A binder at this site on the sulfurtransferase TusA has to cover a greasy, largely helical surface while accommodating the charges around it. Proline, methionine, leucine and phenylalanine side chains offer nonpolar contact, but a lysine, an arginine and an aspartate lie beside them and need either water or a polar partner. Nothing here has been assayed: the structures and all effects on binding are a model's predictions.

Target: MINISLANSEHQALAQSHLDTLNSSDLEALEAAAPQLTISALVDGRGMACPMPLLKTKVALRSVQPSESVYILATDPNSKTDLAAFCQQAGLQLVLSTATNESSPDGLEKLDTIFHLIITKTNGN

Starting binder: SAEALRERIIRELERRVREAKRKVAGEIRRKGIRSREGKLVVIEAHVHKELLREGKPDLFDLVFEAVMRVYGLSEREGRRVHRNARVKAVAEYQ

A model of the two together, with the target as the first chain:
């Protein structure tokens, strides 16, 4: 079960809409890795160059409770790589790392690849 | 001009890179870091952490340039060092 617990209703809707773009195999993997997922922070790093999504994630983690998770959106492939390495170094659990493709509203143009990462704060972080 | 300002910033960062080598010698020794690339990661990360404390993460790309100039790195070598250094700096930054 995925619980989104964000104070800002626009951020709540944004997080939900992006989770809704994930395919069933990504959702199954997420359920297996985190059966009781609580997202308590959203980092919207789309359009940001590294190191900004990574830095914002570090800042967001300061306010996330142990065992709760931060959801990160990014478009820079370096940020995906940076976030994975950061989890390794900081002892954080990376429970989702996948990509989706965004299309224009009319469906005629293919826009950017969006990287979706979910990081769970472990004890001691 | 904008190019002249950029060049002045890079020259200042080159000085910080050279000073960082002396400042991080203890960490390099303590951690037993023997490879050239590993030492450069520690040096560059030190400068990145200084910039984070100053609120200037937008200058990380210029630190990358400065390190390549001071140590004569190829672009491939420099990109590896830079990636590892920016992650190290953010992970360690308080």
């Amino acid at each position: 079960m995925i619980n989104i617990s964000l104070a800002n209703s626009e951020h709540q809707a944004l997080a939900q809409s992006h989770l809704d773009t994930l395919n069933s195999s990504d959702l199954e993997a997420l359920e297996a890795a985190a059966p009781q997922l609580t997202i308590s922070a959203l980092v919207d790093g789309r359009g940001m160059a590294c190191p900004m999504p990574l830095l914002k994630t570090k800042v967001a983690l300061r306010s996330v409770q142990p065992s709760e998770s931060v959801y990160i959106l990014a478009t820079d492939p370096n940020s995906k790589t940076d976030l994975a390495a950061f989890c390794q170094q900081a002892g954080l659990q990376l429970v989702l790392s996948t990509a989706t493709n965004e299309s224009s509203p009319d469906g005629l143009e293919k826009l950017d690849t969006i990287f979706h990462l979910i990081i769970t704060k472990t004890n001691g972080n | 001009s904008a190019e002249a300002l950029r060049e002045r910033i890079i020259r200042e960062l080159e000085r910080r890179v050279r000073e960082a080598k002396r400042k991080v010698a203890g960490e390099i020794r303590r951690k037993g870091i023997r490879s050239r690339e590993g030492k450069l990661v520690v040096i560059e990360a030190h400068v990145h952490k200084e910039l984070l404390r100053e609120g200037k993460p937008d200058l990380f790309d210029l630190v990358f340039e400065a390190v390549m100039r001071v140590y004569g790195l190829s672009e491939r070598e420099g990109r590896r060092v830079h990636r590892n250094a920016r992650v190290k700096a953010v992970a360690e930054y308080q």

The binder is a 94-residue minibinder. Leu52 on its second helix and Pro57 and Phe60 on its third cover the target's Pro51, Met52 and Leu55. Its fourth helix and tail run from the target's Cys50 and Asp82, past Phe86, to Lys58 and Arg62. Each mutant is compared with the parent, the best design up to that point, and edited residues always belong to the binder.

## Mutant 1: positions 90 and 91

With leucine in place of Val90 and glutamine in place of Ala91, predicted affinity is far lower. In the parent, Val90 rests on the target's Leu54, Leu55 and Lys58, Ala91 lies against the target's Phe86, and both make backbone hydrogen bonds to that lysine. The mutant cannot be placed reliably on the target, so its contacts are unknown. Leucine's different branching may fit poorly, or glutamine's amide may be too polar beside the ring.

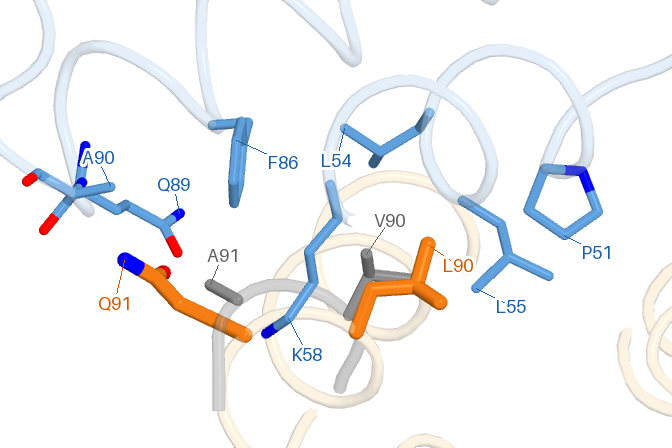
Leucine at 90 and glutamine at 91 near the target's Leu54, Lys58 and Phe86, with old side chains gray, new ones orange and target residues blue. In every panel, a dashed line is a polar contact in that particular model; the text counts only contacts that most of the models share.

## Mutant 2: positions 60 and 93

Leucine in place of Phe60, with arginine in place of Tyr93, is predicted to bind much worse. Phe60 covers the target's Pro51, and the Tyr93 backbone bonds to the target's Lys58. No trustworthy complex emerges. Aromatic rings pair well with proline, so losing one could be costly, as could bringing a positive charge near lysine.

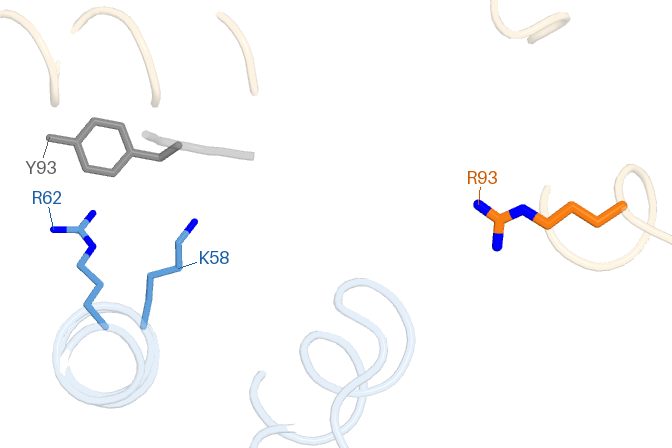
Arginine at 93, overlaid on the parent's pose, with the target's Lys58 and Arg62.

## Mutant 3: positions 86 and 94

This mutant has asparagine in place of Arg86 and glutamate in place of Gln94, and the predicted effect is strongly negative. Arg86 touches the target's Cys50 and forms a salt bridge with its Asp82, while Gln94 makes a backbone hydrogen bond to the target's Arg62. The binding mode becomes uncertain. Short, neutral asparagine cannot replace the salt bridge, which makes it the likelier culprit.

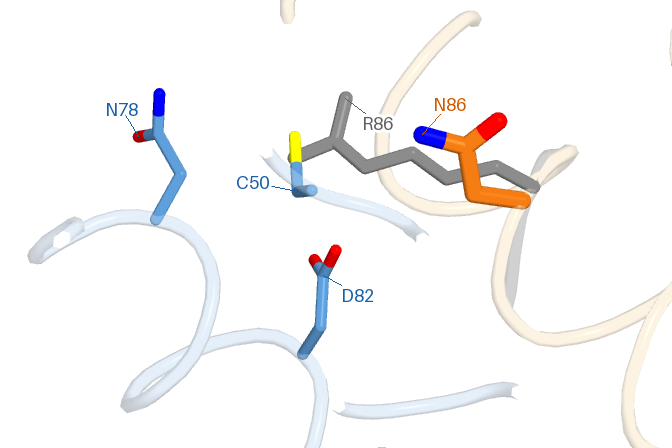
Asparagine at 86 with the target's Cys50, Asn78 and Asp82.

## Mutant 4: positions 83 and 87

Tyrosine in place of Arg83 and lysine in place of Val87 give what is expected to be a far weaker binder. Arg83 only grazes the target's Thr81 and Asp82, whereas Val87 nestles against the target's Asp82, Ala85 and Phe86. The model finds no convincing arrangement, perhaps because a long, charged chain suits that partly nonpolar spot badly.

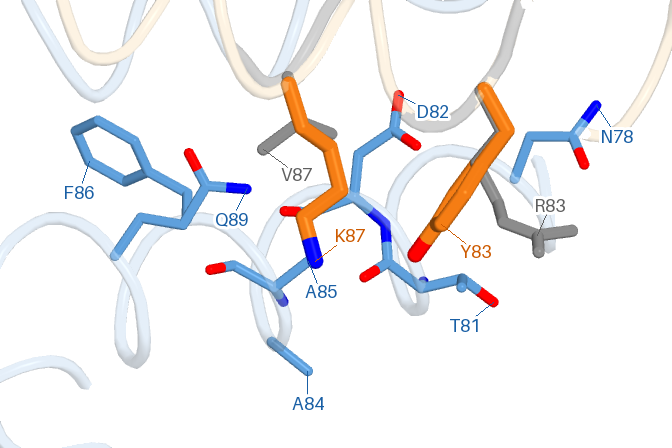
Lysine at 87 and tyrosine at 83, overlaid on the parent's pose, near the target's Thr81, Asp82, Ala85 and Phe86.

## Mutant 5: positions 60 and 91

With tyrosine in place of Phe60 and tryptophan in place of Ala91, the design is predicted to bind far worse. Its position on the target is unresolved. Tyrosine keeps a ring for the target's Pro51 but adds a hydroxyl, and tryptophan may overfill the space beside the target's Phe86.

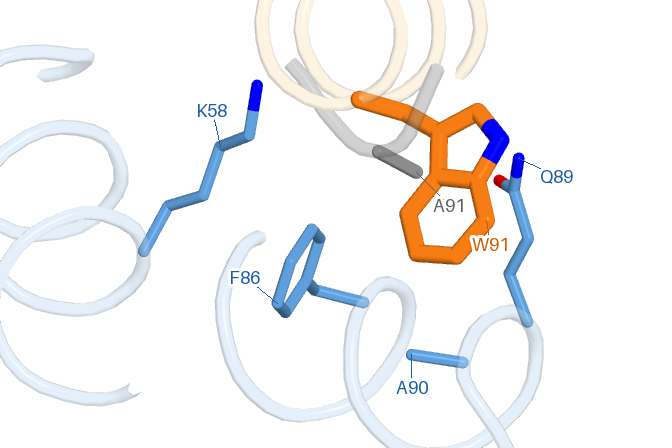
Tryptophan at 91 with the target's Lys58, Phe86, Gln89 and Ala90.

## Mutant 6: positions 60 and 93

Proline in place of Phe60 and lysine in place of Tyr93 leave predicted affinity much lower. No dependable docking results. Proline removes the ring covering the target's Pro51 and, lacking a backbone NH, may distort the third helix. Lysine again puts positive charge near the target's Lys58 and Arg62.

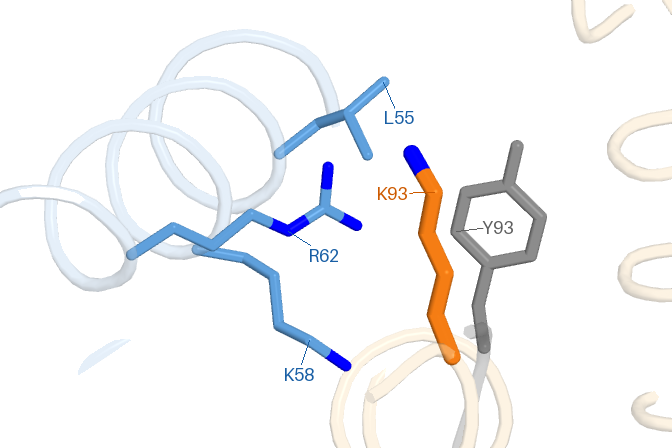
Lysine at 93, overlaid on the parent's pose, with the target's Leu55, Lys58 and Arg62.

## Mutant 7: positions 92 and 94

For tyrosine in place of Glu92 and asparagine in place of Gln94, the predicted effect is sharply negative. Glu92 just brushes the target's Lys58, and Gln94 bonds to the target's Arg62 through the backbone. These modest contacts do not explain why the complex becomes uncertain, though losing an acid near two basic residues may contribute.

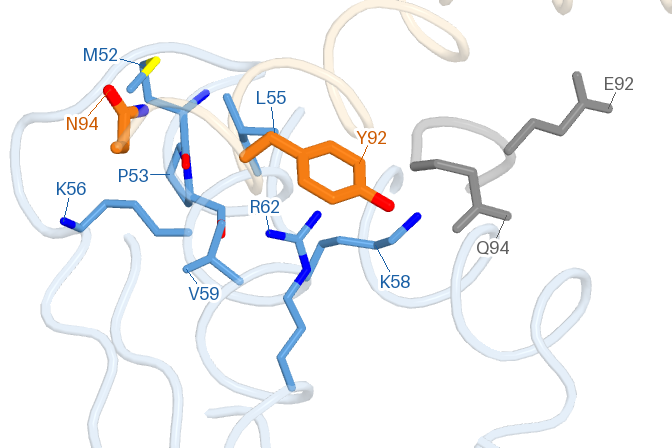
Asparagine at 94 and tyrosine at 92, overlaid on the parent's pose, near the target's Leu55, Lys58 and Arg62.

## Mutant 8: positions 87 and 92

Carrying phenylalanine in place of both Val87 and Glu92, this mutant is expected to be a much weaker binder. It has no reliable placement. A ring may be too bulky where valine meets the target's Ala85 and Phe86, and the acid near the target's Lys58 is again missing.

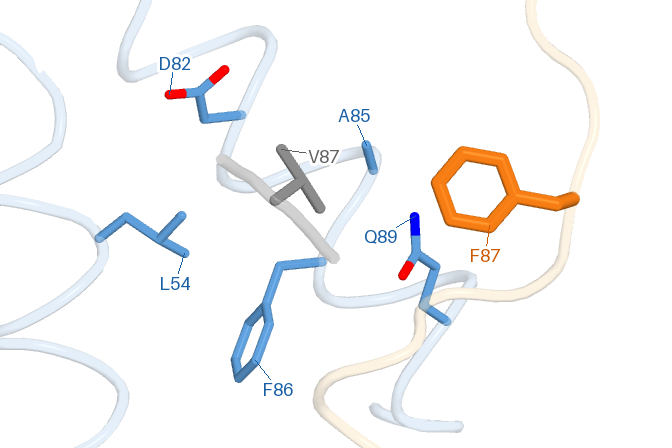
Phenylalanine at 87, overlaid on the parent's pose, near the target's Asp82, Ala85 and Phe86.

## Mutant 9: positions 90 and 91

With isoleucine in place of Val90 and leucine in place of Ala91, predicted affinity is higher. Ile90 keeps valine's contacts and also reaches the target's Pro51. Leu91 stays on the target's Phe86 and extends to its Ala90, and both backbone bonds to the target's Lys58 survive.

Isoleucine, unlike the leucine in mutant 1, retains valine's branch next to the backbone, while Leu91 adds nonpolar surface without tryptophan's bulk. The gain plausibly reflects fuller packing, though the edits cannot be credited separately. This mutant becomes the parent.

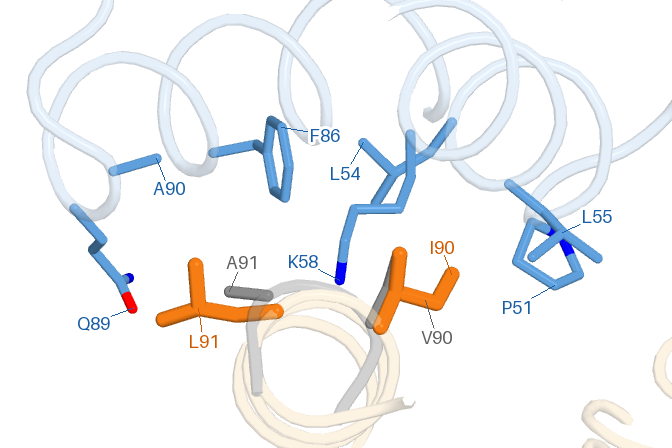
Isoleucine at 90 and leucine at 91 near the target's Pro51, Leu55, Lys58, Phe86 and Ala90.

## Mutant 10: positions 3 and 68

Arginine in place of Glu3, with lysine in place of Met68, is predicted to bind better. Neither position, on the first and third helices respectively, touches the target consistently before or after. Contacts therefore offer no explanation, and an effect on the binder's own fold or charge is only a guess. Both edits carry forward.

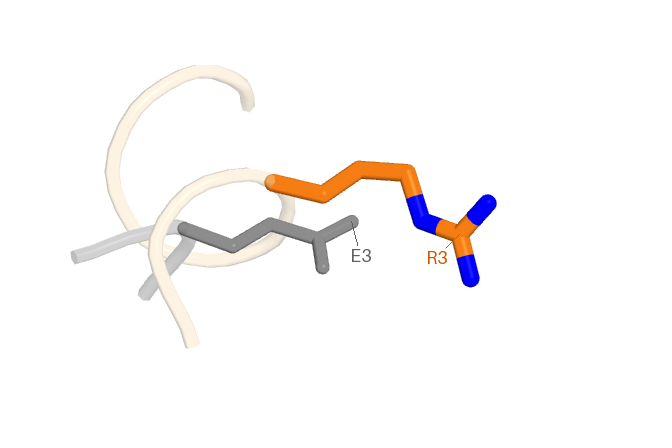
Arginine at 3, with no target residue close enough to draw.

## Mutant 11: positions 93 and 94

Arginine in place of Tyr93 and tryptophan in place of Gln94 have a large negative predicted effect. In this parent, Tyr93 leans on the target's Leu55 as well as bonding to its Lys58, and Gln94 still bonds to the target's Arg62. The mutant's placement is unclear. Repulsion of Arg93 by those basic residues would fit mutants 2 and 6, although tryptophan could also be responsible.

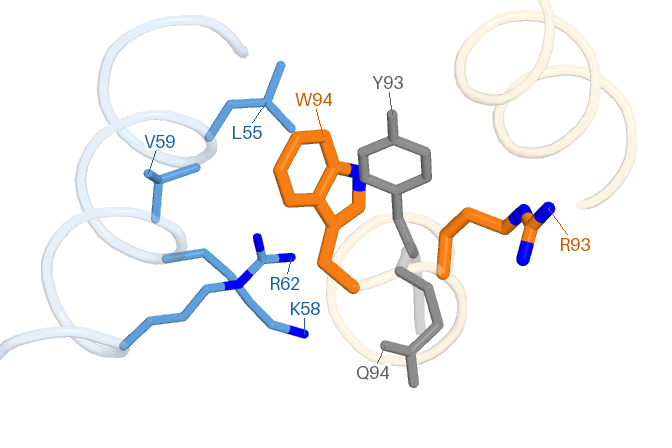
Tryptophan at 94 and arginine at 93 with the target's Leu55, Lys58, Val59 and Arg62.

## Mutant 12: positions 48 and 93

The mutant with leucine in place of His48 and methionine in place of Tyr93 is expected to be a stronger binder. Met93 lies against the target's Leu55 and Lys58, although tyrosine's backbone bond is absent in this model. A flexible, uncharged chain may suit the leucine and the lysine's hydrocarbon stem. Position 48 makes no lasting target contact either way, but could help through the second helix. This is the new parent.

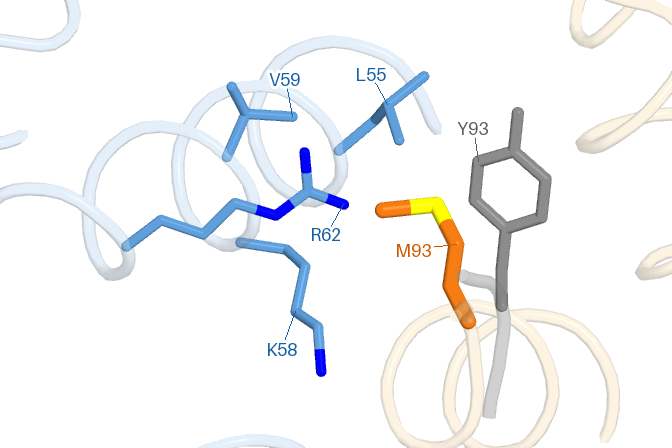
Methionine at 93 with the target's Leu55, Lys58, Val59 and Arg62.

## Mutant 13: positions 52, 60 and 86

With valine in place of Leu52, methionine in place of Phe60 and leucine in place of Arg86, predicted affinity is far lower. No credible complex is obtained. The edits shorten the side chain touching the target's Leu55, remove the ring on its Pro51 and take away the charged partner of its Asp82. Any of these could account for the loss.

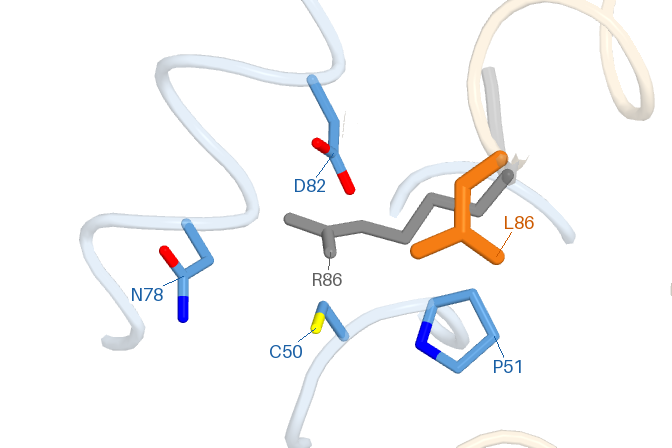
Leucine at 86, overlaid on the parent's pose, near the target's Cys50, Pro51 and Asp82.

## Mutant 14: positions 86 and 91

Serine in place of Arg86, with asparagine in place of Leu91, is predicted to bind much worse. The model cannot settle on a binding mode. Serine offers the target's Asp82 no salt bridge, and asparagine, though close to leucine in size, presents a polar amide to the target's Phe86 and Ala90.

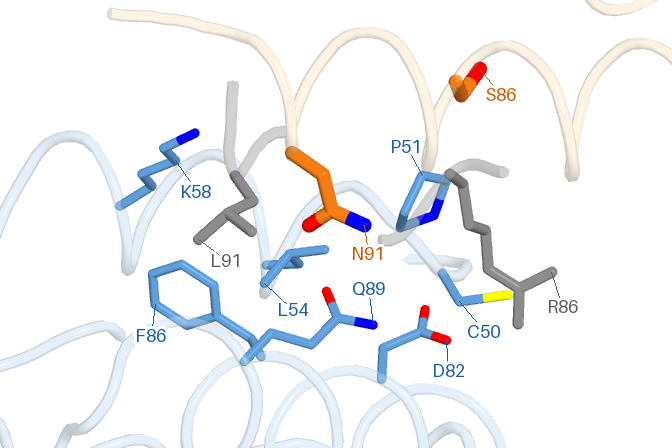
Asparagine at 91 and serine at 86 near the target's Cys50, Asp82 and Phe86.

## Mutant 15: positions 60, 90 and 94

For leucine in place of Phe60, valine in place of Ile90 and methionine in place of Gln94, the predicted effect is strongly negative. The docking is again uncertain. In this parent, Ile90 packs against the target's Leu54, Leu55 and Lys58, and Gln94 only skims its Arg62. Since valine was compatible with the starting complex, suspicion falls more on losing the ring over the target's Pro51.

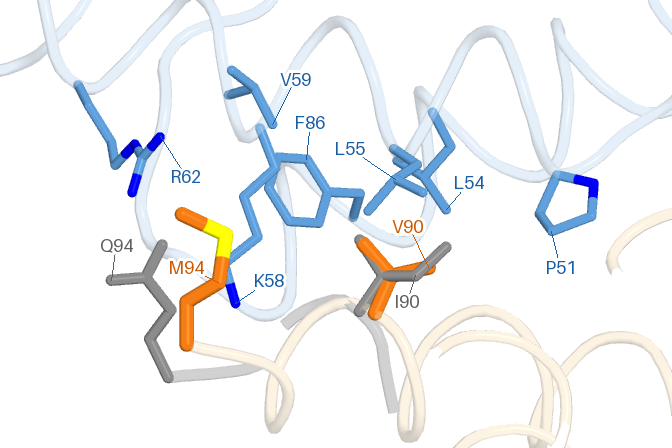
Valine at 90 and methionine at 94 near the target's Leu54, Leu55, Lys58 and Arg62.

## Mutant 16: positions 78, 80 and 84

With alanine in place of Gly78 and glutamate in place of both Arg80 and Asn84, predicted affinity is higher. These fourth-helix positions make no sustained target contact in either design, so the interface gives no direct explanation. Alanine and glutamate favor helices more than glycine and asparagine do, and may steady the segment carrying Arg86 and Val87. The mutant takes over as parent.

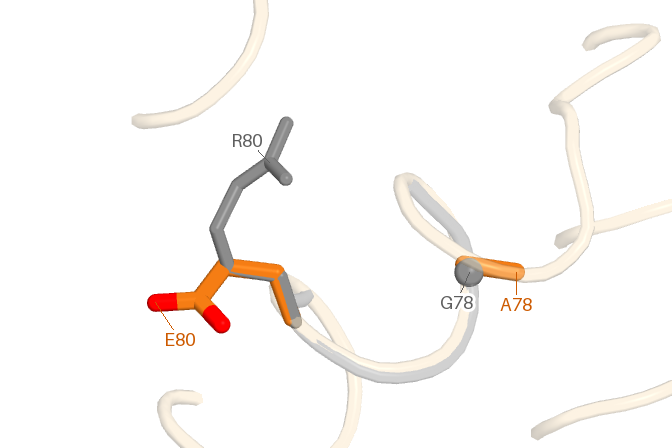
Alanine at 78 and glutamate at 80, with no target residue near enough to show.

## Mutant 17: positions 52 and 83

Phenylalanine in place of Leu52 and histidine in place of Arg83 yield what is expected to be a far weaker binder. Its placement is unreliable. The ring may crowd the target's Leu55, while mostly neutral histidine gives up a positive charge near the target's Asp82.

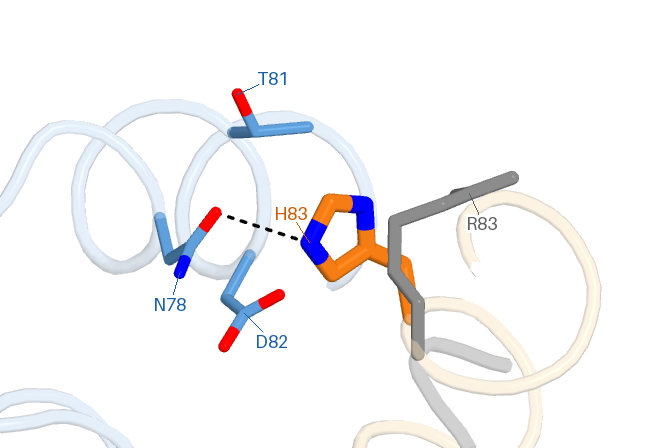
Histidine at 83 with the target's Asn78, Thr81 and Asp82.

## Mutant 18: positions 60, 86 and 90

This mutant has tyrosine in place of both Phe60 and Arg86, plus valine in place of Ile90, and it is predicted to bind far worse. No clear complex emerges. Tyr86 cannot form the salt bridge to the target's Asp82, Tyr60 adds a hydroxyl near the target's Pro51, and Val90 offers less packing surface. Their shares cannot be separated.

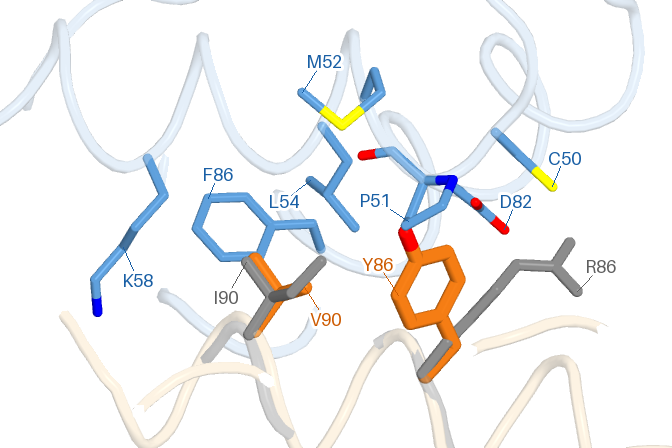
Tyrosine at 86 and valine at 90, overlaid on the parent's pose, near the target's Cys50, Pro51, Leu54 and Asp82.

## Mutant 19: positions 60 and 83

With threonine in place of Phe60 and glutamate in place of Arg83, predicted affinity is much lower. The binding mode is unresolved. Threonine is probably too small and polar to cover the target's Pro51, and glutamate may be repelled by the target's Asp82.

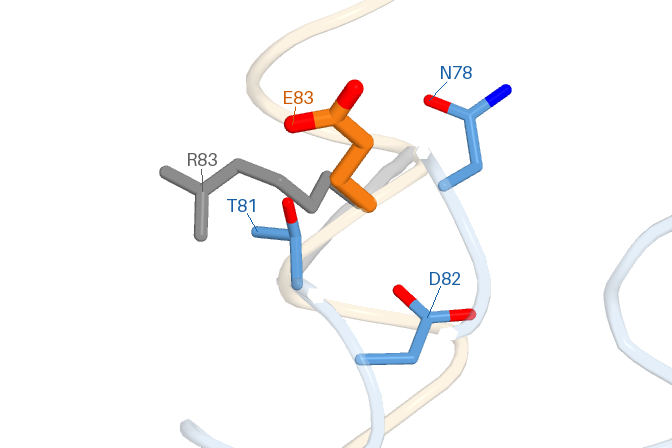
Glutamate at 83, overlaid on the parent's pose, with the target's Asn78, Thr81 and Asp82.

## What the predictions favor

The best design is mutant 16, which also carries the edits of mutants 9, 10 and 12. It has a confidently modelled interface and is predicted to bind far better than the starting binder.

Final binder: SARALRERIIRELERRVREAKRKVAGEIRRKGIRSREGKLVVIEAHVLKELLREGKPDLFDLVFEAVKRVYGLSEREAREVHREARVKAILEMQ

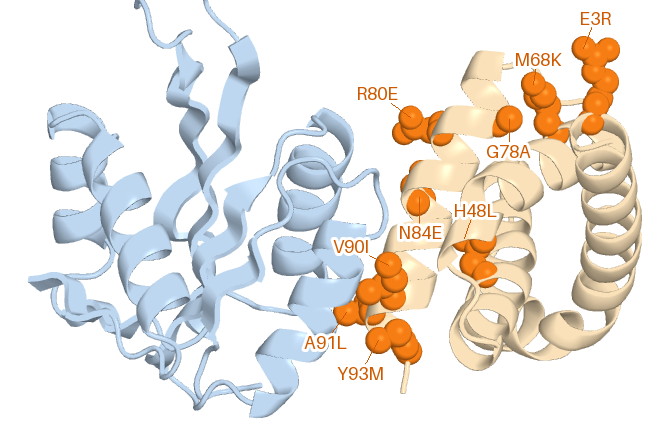
The whole final complex, with the target pale blue, the binder pale orange and side chains that differ from the start as orange spheres.

The predictions favor closely fitted nonpolar side chains across the center of the site. The binder's Leu52 and Pro57 cover the target's Leu55 and Met52, Phe60 covers its Pro51, and compact Val87 meets its Ala85 and Phe86. Ile90 packs against the target's Leu54, Leu55 and Lys58, Leu91 against its Phe86, Gln89 and Ala90, and flexible Met93 against its Leu55 and Lys58.

Polar contacts flank this core. The binder's Arg86 pairs with the target's Asp82. In the final model, residues 91 and 93 make backbone hydrogen bonds to the target's Lys58, and residue 94 makes one to its Arg62.

Because every mutant combines edits, the warnings are patterns rather than isolated effects. The predictions favor keeping Phe60 and Arg86 and, more tentatively, Leu52, Arg83, Glu92 and Gln94. They argue against leucine at 90, a large ring or lysine at 87, an amide or tryptophan at 91, and positive charge at 93.